Target, the dynein light chain roadblock from Dictyostelia (possibly one domain of it): MNVELEESFKKIQSHKGVVGVLIINKQGSVIKSTFDQEVSLSYSKVILDMFPKAHDLLKVNDNNDELSFFRVRSKDNDIMVTPDKDFFLMVVNKINK
Starting binder, a nanobody of 118 residues: EVQLVESGGGLVQPGGSLRLSCTASGMISIVYFIGWYRQAPGNQRELAATINGGRSTNYADSVKGRFTISRDKNTVYLQMNSLKPEDTAVYYCHLLDISKLLNLKEYWGQGTQVTVSS

Here is the predicted structure of the unmutated complex.
Amino acid sequence: MNVELEESFKKIQSHKGVVGVLIINKQGSVIKSTFDQEVSLSYSKVILDMFPKAHDLLKVNDNNDELSFFRVRSKDNDIMVTPDKDFFLMVVNKINK
Amino acid sequence: EVQLVESGGGLVQPGGSLRLSCTASGMISIVYFIGWYRQAPGNQRELAATINGGRSTNYADSVKGRFTISRDKNTVYLQMNSLKPEDTAVYYCHLLDISKLLNLKEYWGQGTQVTVSS
Repeated sequence: MNVELEESFKKIQSHKGVVGVLIINKQGSVIKSTFDQEVSLSYSKVILDMFPKAHDLLKVNDNNDELSFFRVRSKDNDIMVTPDKDFFLMVVNKINK
Repeated sequence: EVQLVESGGGLVQPGGSLRLSCTASGMISIVYFIGWYRQAPGNQRELAATINGGRSTNYADSVKGRFTISRDKNTVYLQMNSLKPEDTAVYYCHLLDISKLLNLKEYWGQGTQVTVSS
């Protein structure tokens, strides 16, 4: 286990309002997750489907652009997905107003 | 290198208001949490309010409804209303940049004193 990865996972998970963290590799394998295995795999499939489409959206504006992250925001939730070298990181943040 | 500079602390009577400012300088990503922690003498540092790069907010139960966090570009504000003696503390601006999973960056300001007293 990469000590730095484990420390980062714990630090993000402990931040106020974070209700879930998922780390997957670029092939969709779950590396670390706060979710049950079935939920984790469902998110992984969605992330792998959404990320290329979000990237394609950027390329319509500028073909040389690179996607740094995408965020889906609802009334009570903020789901952020960001790539980082060998991984995708997903963080679910529940908003308390 | 990110630097956080707080201002706006002071002495105020119970029921009063203060507005704290935290200006972030340097290069920061948009994948972060930024907010305010506070520490009263003899106590542990505790979260008061946080806002992420997408402007999603979270508050400690003890300040919800009285404090409002907001952001304008590189400056984060904490509007503190209906202040109570229990709100007396040093308030620290805090930024957690999560854009690099194997190298998270955490920054703290020097703190600004808020004193609520008759």

Numbering is sequential along each chain, so don't expect the usual antibody numbers. Roadblock is a light chain of the dynein motor, which carries cargo along microtubules. Every structure here, and every gain, loss or tie, comes out of a computer rather than an experiment, so whether any of these nanobodies really binds is unknown.

The site on the target mixes greasy and charged surface. A helix offers L5, S8, K11 and I12, with E4 at its start. Neighbouring strands add I23, M80, F87, L89 and V91, along with the charged residues R71, R73 and D84. Loops bring in H15, K16, V18 and F69 around the edge.

In the starting nanobody, CDR3 covers the helix and the greasy strand residues. The binder's L101 sits against the target's L5, I23, F87 and L89, its L104 lies over S8, K11 and I12, and its E106 forms a salt bridge with K11. CDR1 reaches F69, M80, H15 and V18, while CDR2 sits near H15, R73 and D78. Mutations are tried one at a time, each on the best design so far, which I'll call the parent.

The first mutant is E106D, near the end of CDR3. It is predicted to bind about as well as the parent, so the parent stays. E106 makes a salt bridge with the target's K11, and D106 makes the same one. Aspartate is shorter but carries the same negative charge, which is probably what matters here. The model also loses the hydrogen bonds from the binder's N52 and S56 to the target's D78, with no visible cost.

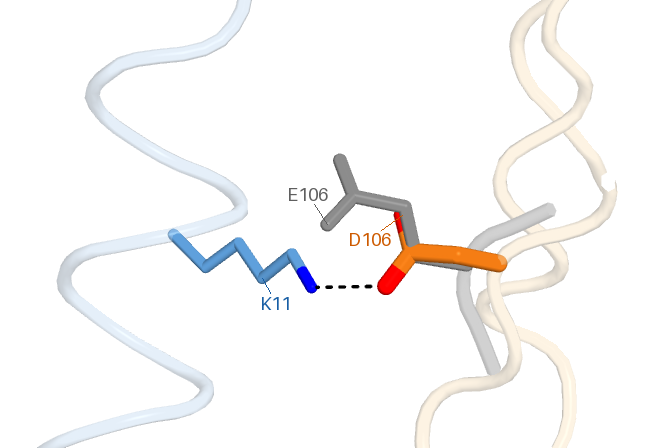
Close-up of E106D, with the old side chain in gray, the new one in orange and the target's K11 in blue. Only one of the repeated predictions is pictured each time, with dashes for its possible hydrogen bonds; a bond that most other predictions lack is treated as absent in the text.

L104H, also in CDR3, is expected to be a much weaker binder, and the parent is kept. The leucine rests on the target's S8, K11 and I12, a contact that is greasy at I12 and runs along the side chain of K11. The model can't place the histidine with any certainty, so its new contacts can't be read. A plausible reason for the drop is that a polar ring is a poor replacement for a purely greasy side chain at this spot.

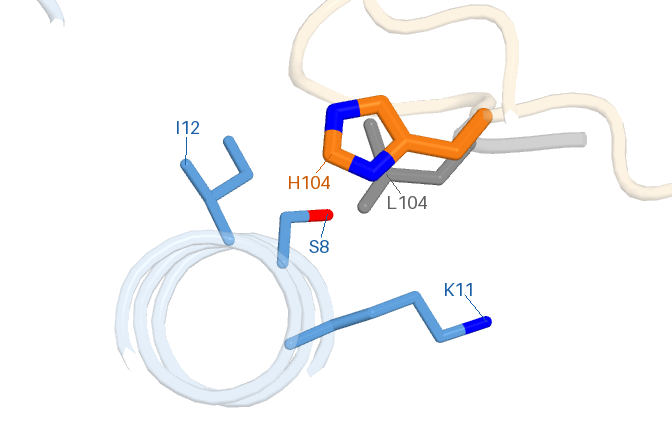
Close-up of L104H, with the target's S8, K11 and I12.

Next is Y59R, at the far end of CDR2. Predicted affinity is essentially unchanged, and the parent carries on as it was. The tyrosine only grazes the target's K16, N96 and K97, and the arginine only grazes K16 and K97. With so little contact either way, the position probably has little say in binding, even when a positive charge is placed near two lysines.

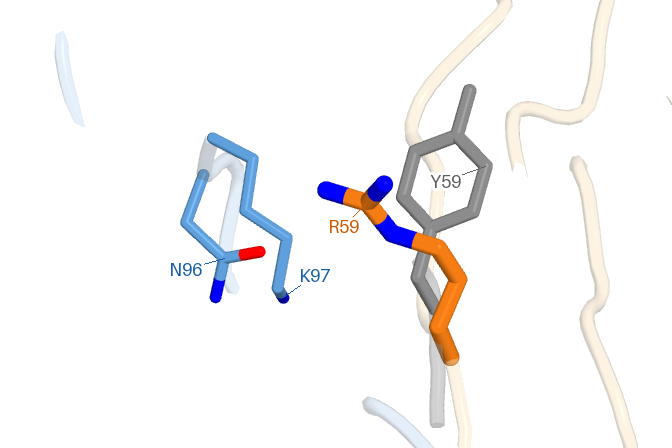
Close-up of Y59R, with the target's N96 and K97.

The mutant F33T changes the middle of CDR1. It is predicted to be level with the parent, which remains in place. F33 lies against the target's H15 and V18, whereas the smaller threonine keeps only H15. Around it, the binder's V31, L47 and T50 lose contacts with F69, K16 and H15 in turn. Its Y32, however, now touches H15 and V91 and hydrogen-bonds to N93. Those new contacts may make up for what the phenylalanine gave.

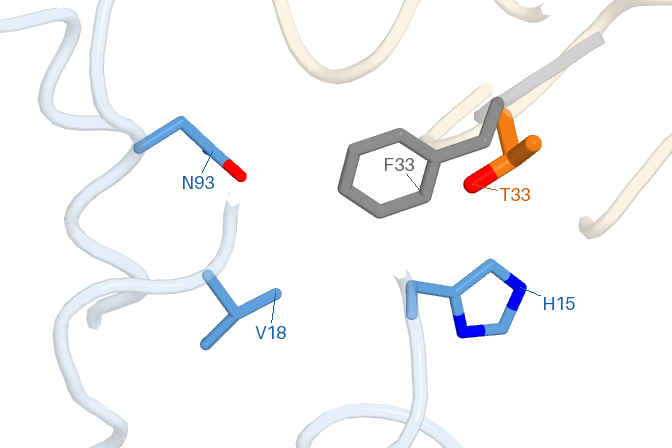
Close-up of F33T, with the target's H15, V18 and N93.

S56E, in CDR2, is predicted to impair binding, so the mutation is dropped. The serine is small, and it touches the target's D78 and hydrogen-bonds to it. The glutamate has no reliable position in the model. It is both longer than serine and negatively charged, like D78. The extra length may be enough to spoil the fit, though this mutant alone can't separate size from charge.

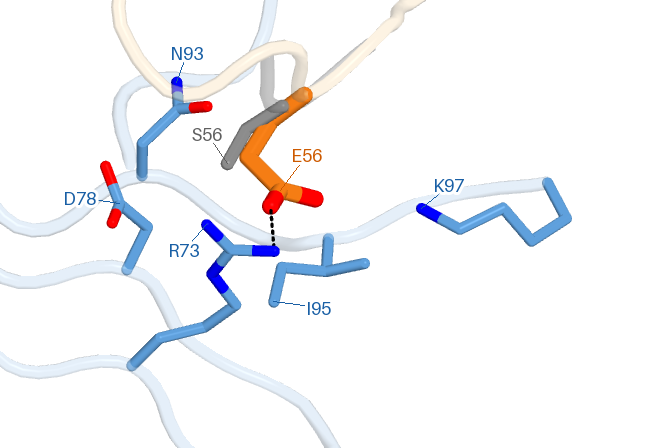
Close-up of S56E, with the target's R73, D78, N93, I95 and K97.

With F33L, position 33 in CDR1 gets a smaller greasy side chain. No real change in binding is predicted, and the parent stays. The leucine keeps the target's H15 and V18 and adds M80. Several CDR2 bonds rearrange too: the binder's T50 and N52 now hydrogen-bond to the backbone of K16, and N52 also to H15, while the bonds to D78 and the one from G54's backbone to R73 disappear. Leucine is still greasy enough to cover the same patch, which fits the even result.

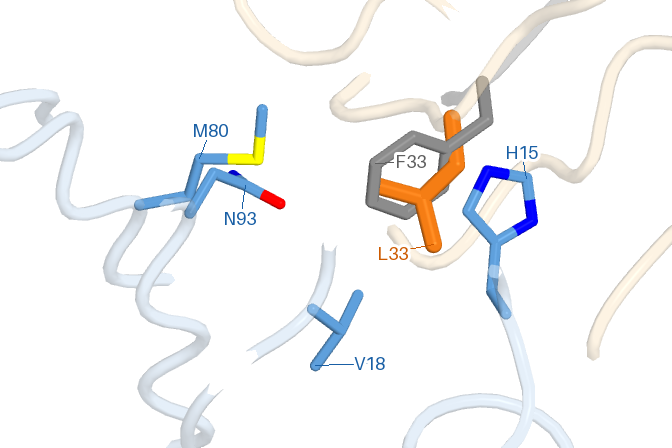
Close-up of F33L, with the target's H15, V18, M80 and N93.

I30N, at the start of the CDR1 contact region, is expected to be a stronger binder than the parent. The mutation is carried forward, and N30 belongs to the parent from here on. Isoleucine and asparagine both rest on the target's F69, and no other contact is seen to change. The contacts therefore don't explain the gain. One guess is that this spot at the rim of the site suits a polar side chain better than a greasy one.

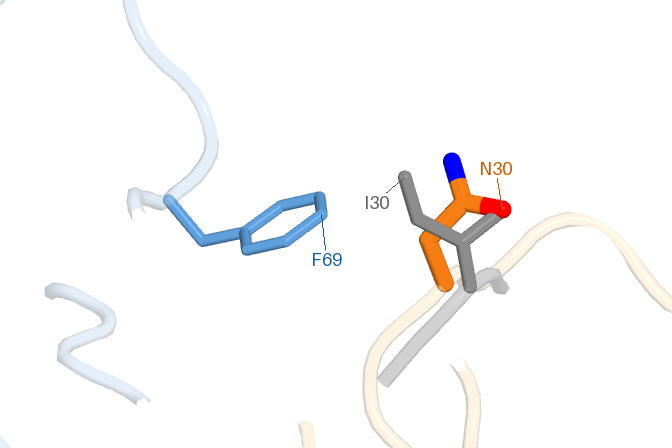
Close-up of I30N, with the target's F69.

L104Q returns to position 104 in CDR3, this time with a polar side chain of roughly leucine's length. Predicted affinity falls sharply, and the parent is unchanged. In this parent L104 touches the target's S8 and K11, and the glutamine touches S8 and I12. The amount of contact is similar, so its quality is the likelier problem: an amide gives up the greasy character of leucine. The same reading fits the histidine tried here earlier.

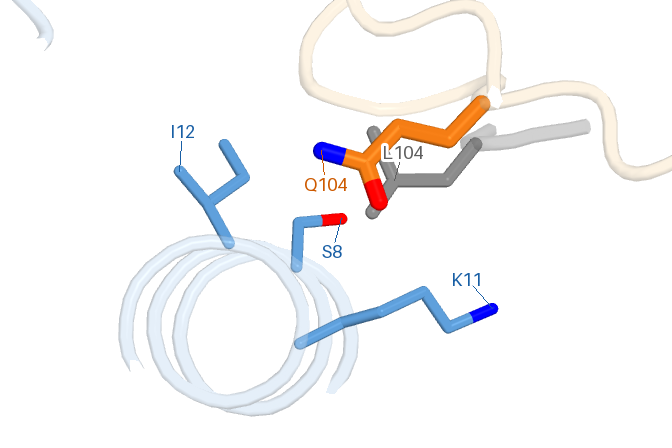
Close-up of L104Q, with the target's S8, K11 and I12.

In L101S, the CDR3 leucine that reaches the target's greasy strand residues becomes a serine. The mutant is predicted to bind far worse, and L101 is retained. That leucine sits among L5, I23, F87 and L89, while its backbone hydrogen-bonds to S8 and D84. The serine can't be placed reliably. It is small and polar, so it can't fill the space the leucine fills, and that loss of greasy contact is the probable cause.

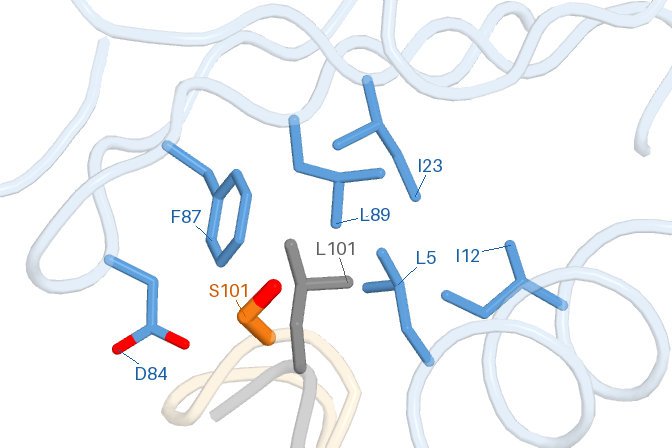
Close-up of L101S, laid onto the pose of the earlier design, with the target's L5, I12, I23, D84, F87 and L89.

G54E puts a negative side chain at the tip of CDR2. It is predicted to improve binding, and it joins N30 in the parent. Glycine has no side chain and offers the target's R73 only a backbone hydrogen bond, whereas the glutamate forms a salt bridge with that arginine. Pairing opposite charges is the natural explanation. Other contacts shift as well: the binder's F33 gains I12, and its T50 gains K16 and a hydrogen bond to H15. N52 and S56 let go of D78, and L102 lets go of E4.

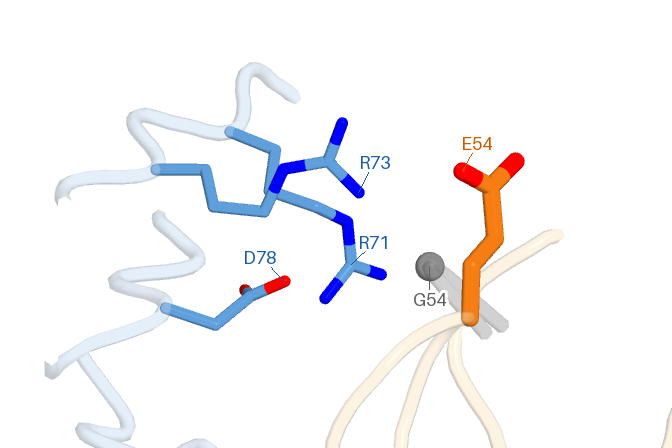
Close-up of G54E, with the target's R71, R73 and D78.

N30E goes back to position 30 in CDR1 and swaps the asparagine for a charged side chain. The two are predicted to bind about equally well, so N30 stays in the parent. The glutamate rests on the target's F69 just as the asparagine does. Both are polar, and that seems to be enough here, with the added charge bringing no predicted benefit.

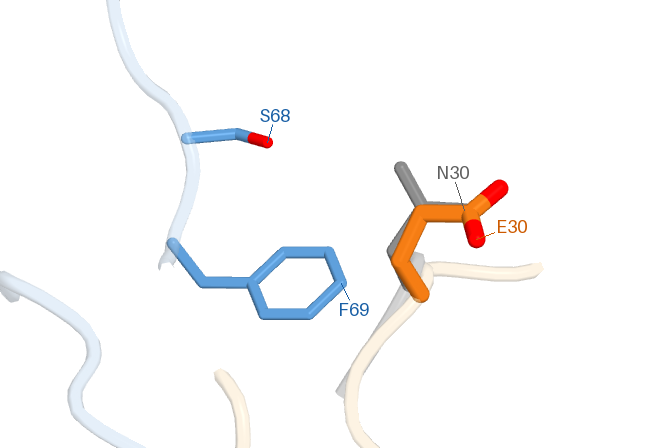
Close-up of N30E, with the target's S68 and F69.

The mutant F33Y adds a single hydroxyl to the CDR1 phenylalanine. It is expected to hurt binding, and F33 is kept. In the current parent F33 touches the target's I12, H15 and V18. The tyrosine keeps H15 and V18 and gains a hydrogen bond to N93, but it loses I12. Elsewhere the binder's N58 loses its hydrogen bond to N96 and I98 loses L89, while L102 picks up M1. Threonine also has a hydroxyl and was tolerated in an earlier parent, so polarity alone doesn't account for this. The tyrosine's extra size may be what disturbs the fit.

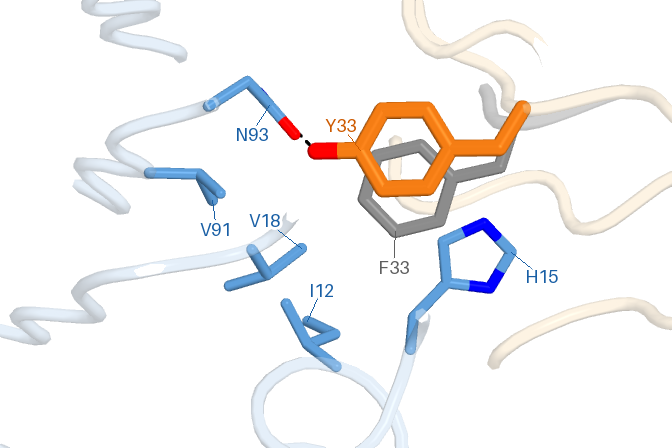
Close-up of F33Y, with the target's I12, H15, V18, V91 and N93.

I98R swaps a greasy CDR3 residue for a long, positively charged one. Predicted binding drops by a large margin, and the parent keeps I98. The isoleucine sits on the target's I12 and L89, and the arginine touches V91 instead. The binder's N30 also loses F69, and its T50 loses both H15 and K16. A charged side chain is a poor match for a greasy patch, which probably explains most of the loss.

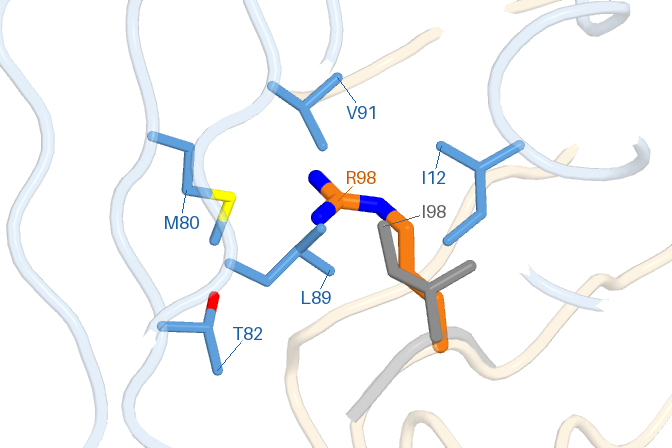
Close-up of I98R, with the target's I12, M80, T82, L89 and V91.

N30I puts the original isoleucine back into CDR1, now alongside E54. The mutant is predicted to be a weaker binder than the parent, so N30 remains. Once more the side chain at 30 touches the target's F69 whichever residue is there. The binder's F33 loses I12 and I98 loses L89, while L102 regains E4. This agrees with the earlier swap in the other direction: position 30 appears to favor a polar side chain, although its own contact doesn't show why.

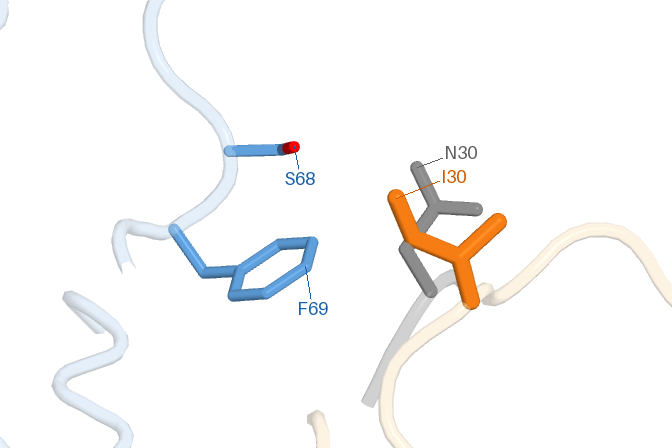
Close-up of N30I, with the target's S68 and F69.

R55G removes the side chain next to E54 in CDR2. It is predicted to impair binding severely, and R55 is kept. The arginine lies against the target's R73 and I95, and the glycine hardly reaches R73. R55 and R73 are both positive, so on charge alone one might expect its removal to help. The contact made by its long side chain seems to outweigh that repulsion. Nearby, the binder's V31 loses T82, F33 loses I12 and T50 loses its bond to H15, while E54 gains R71 and I98 gains M80.

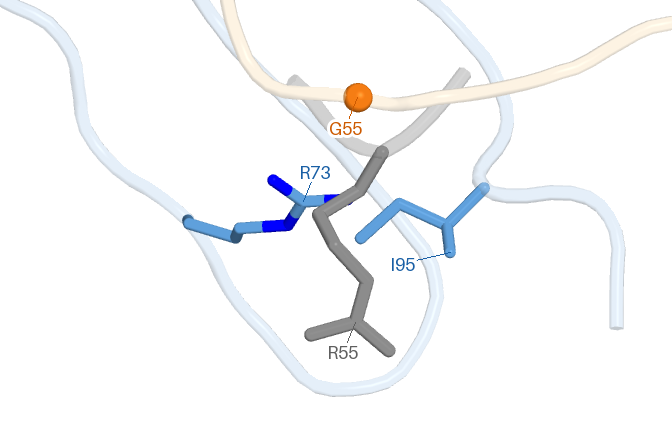
Close-up of R55G, with the target's R73 and I95.

Y59H is a second mutation at the outer end of CDR2. Predicted binding stays about where it is, and so does the parent. Tyrosine and histidine both do no more than brush the target's K16. As with the arginine tried here before, a side chain that makes so little contact can apparently be changed freely.

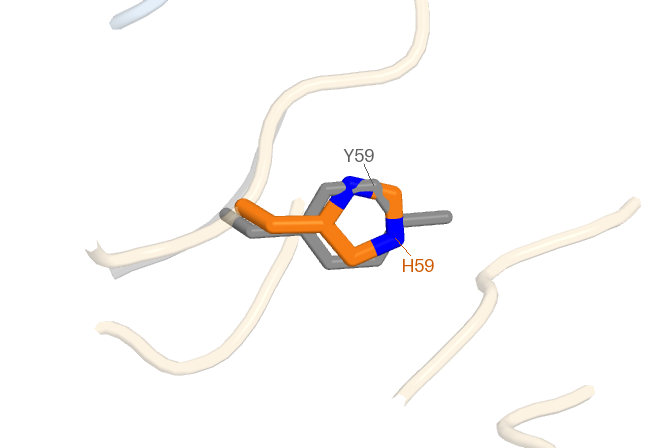
Close-up of Y59H, where no target residue is close enough to be drawn.

The last mutant, S56Q, gives the CDR2 serine a longer, uncharged side chain. It is expected to be a far weaker binder, and S56 stays. In this parent the serine touches the target's N93 and hydrogen-bonds to the backbone of K94. The glutamine has no dependable position in the model. Since glutamate also did worse here, and glutamine has no charge to blame, the shared suspect is size: there may be room only for a small side chain.

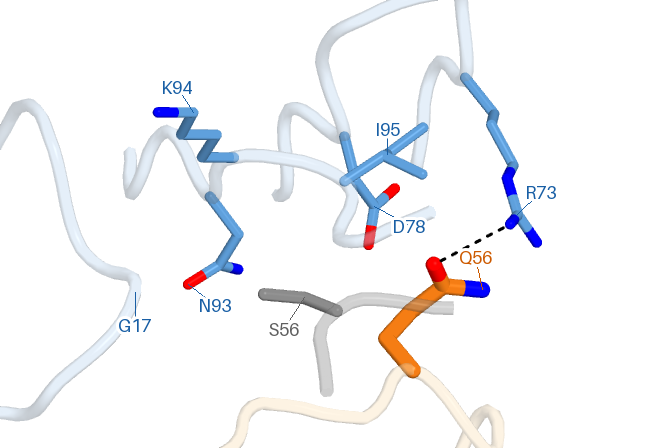
Close-up of S56Q, with the target's G17, R73, D78, N93, K94 and I95.

The best design is therefore the starting nanobody with I30N + G54E: EVQLVESGGGLVQPGGSLRLSCTASGMISNVYFIGWYRQAPGNQRELAATINGERSTNYADSVKGRFTISRDKNTVYLQMNSLKPEDTAVYYCHLLDISKLLNLKEYWGQGTQVTVSS

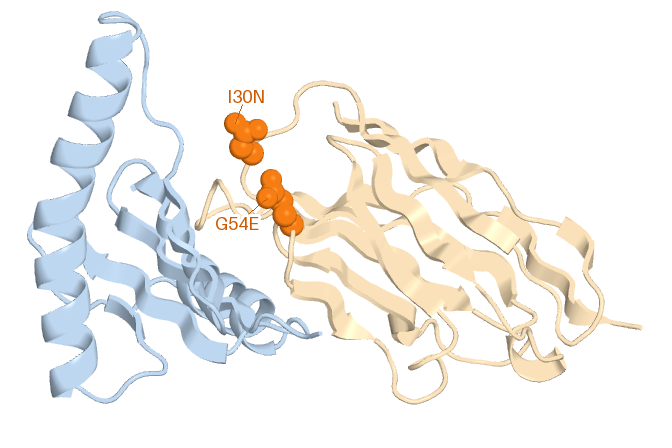
The whole complex of the best design, with the target in pale blue, the binder in pale orange and the changed side chains as orange spheres.

It is predicted to bind far better than the starting nanobody, though confidence in the modelled interface is only moderate. Each of its two mutations was predicted to help when added alone to the parent of the time.

As for what this target wants from a binder, the predictions favor a greasy CDR3 core above all. Position 101 should fill the pocket formed by L5, I23, F87 and L89, position 104 should cover S8, K11 and I12, and position 98 should sit on I12 and L89. Leucine or isoleucine serves there, and the polar or charged replacements tried were all predicted to be far worse. Next to that core, position 106 needs a negative charge for K11, and aspartate looks as good as glutamate.

In CDR2, a glutamate at 54 suits R73, and the arginine at 55 is worth keeping for its contact with R73 and I95 despite the like charge. Position 56 should stay small, as both longer side chains were predicted to hurt. In CDR1, position 30 favors a polar residue beside F69, for reasons the contacts leave open. Position 33 accepts phenylalanine, leucine or threonine but apparently not tyrosine, with the caveat that these were tried in different parents. Position 59 hardly matters in these models, so it is a poor place to look for affinity. The hydrogen bonds to D78 also look dispensable, since they vanished from mutants that held level or improved.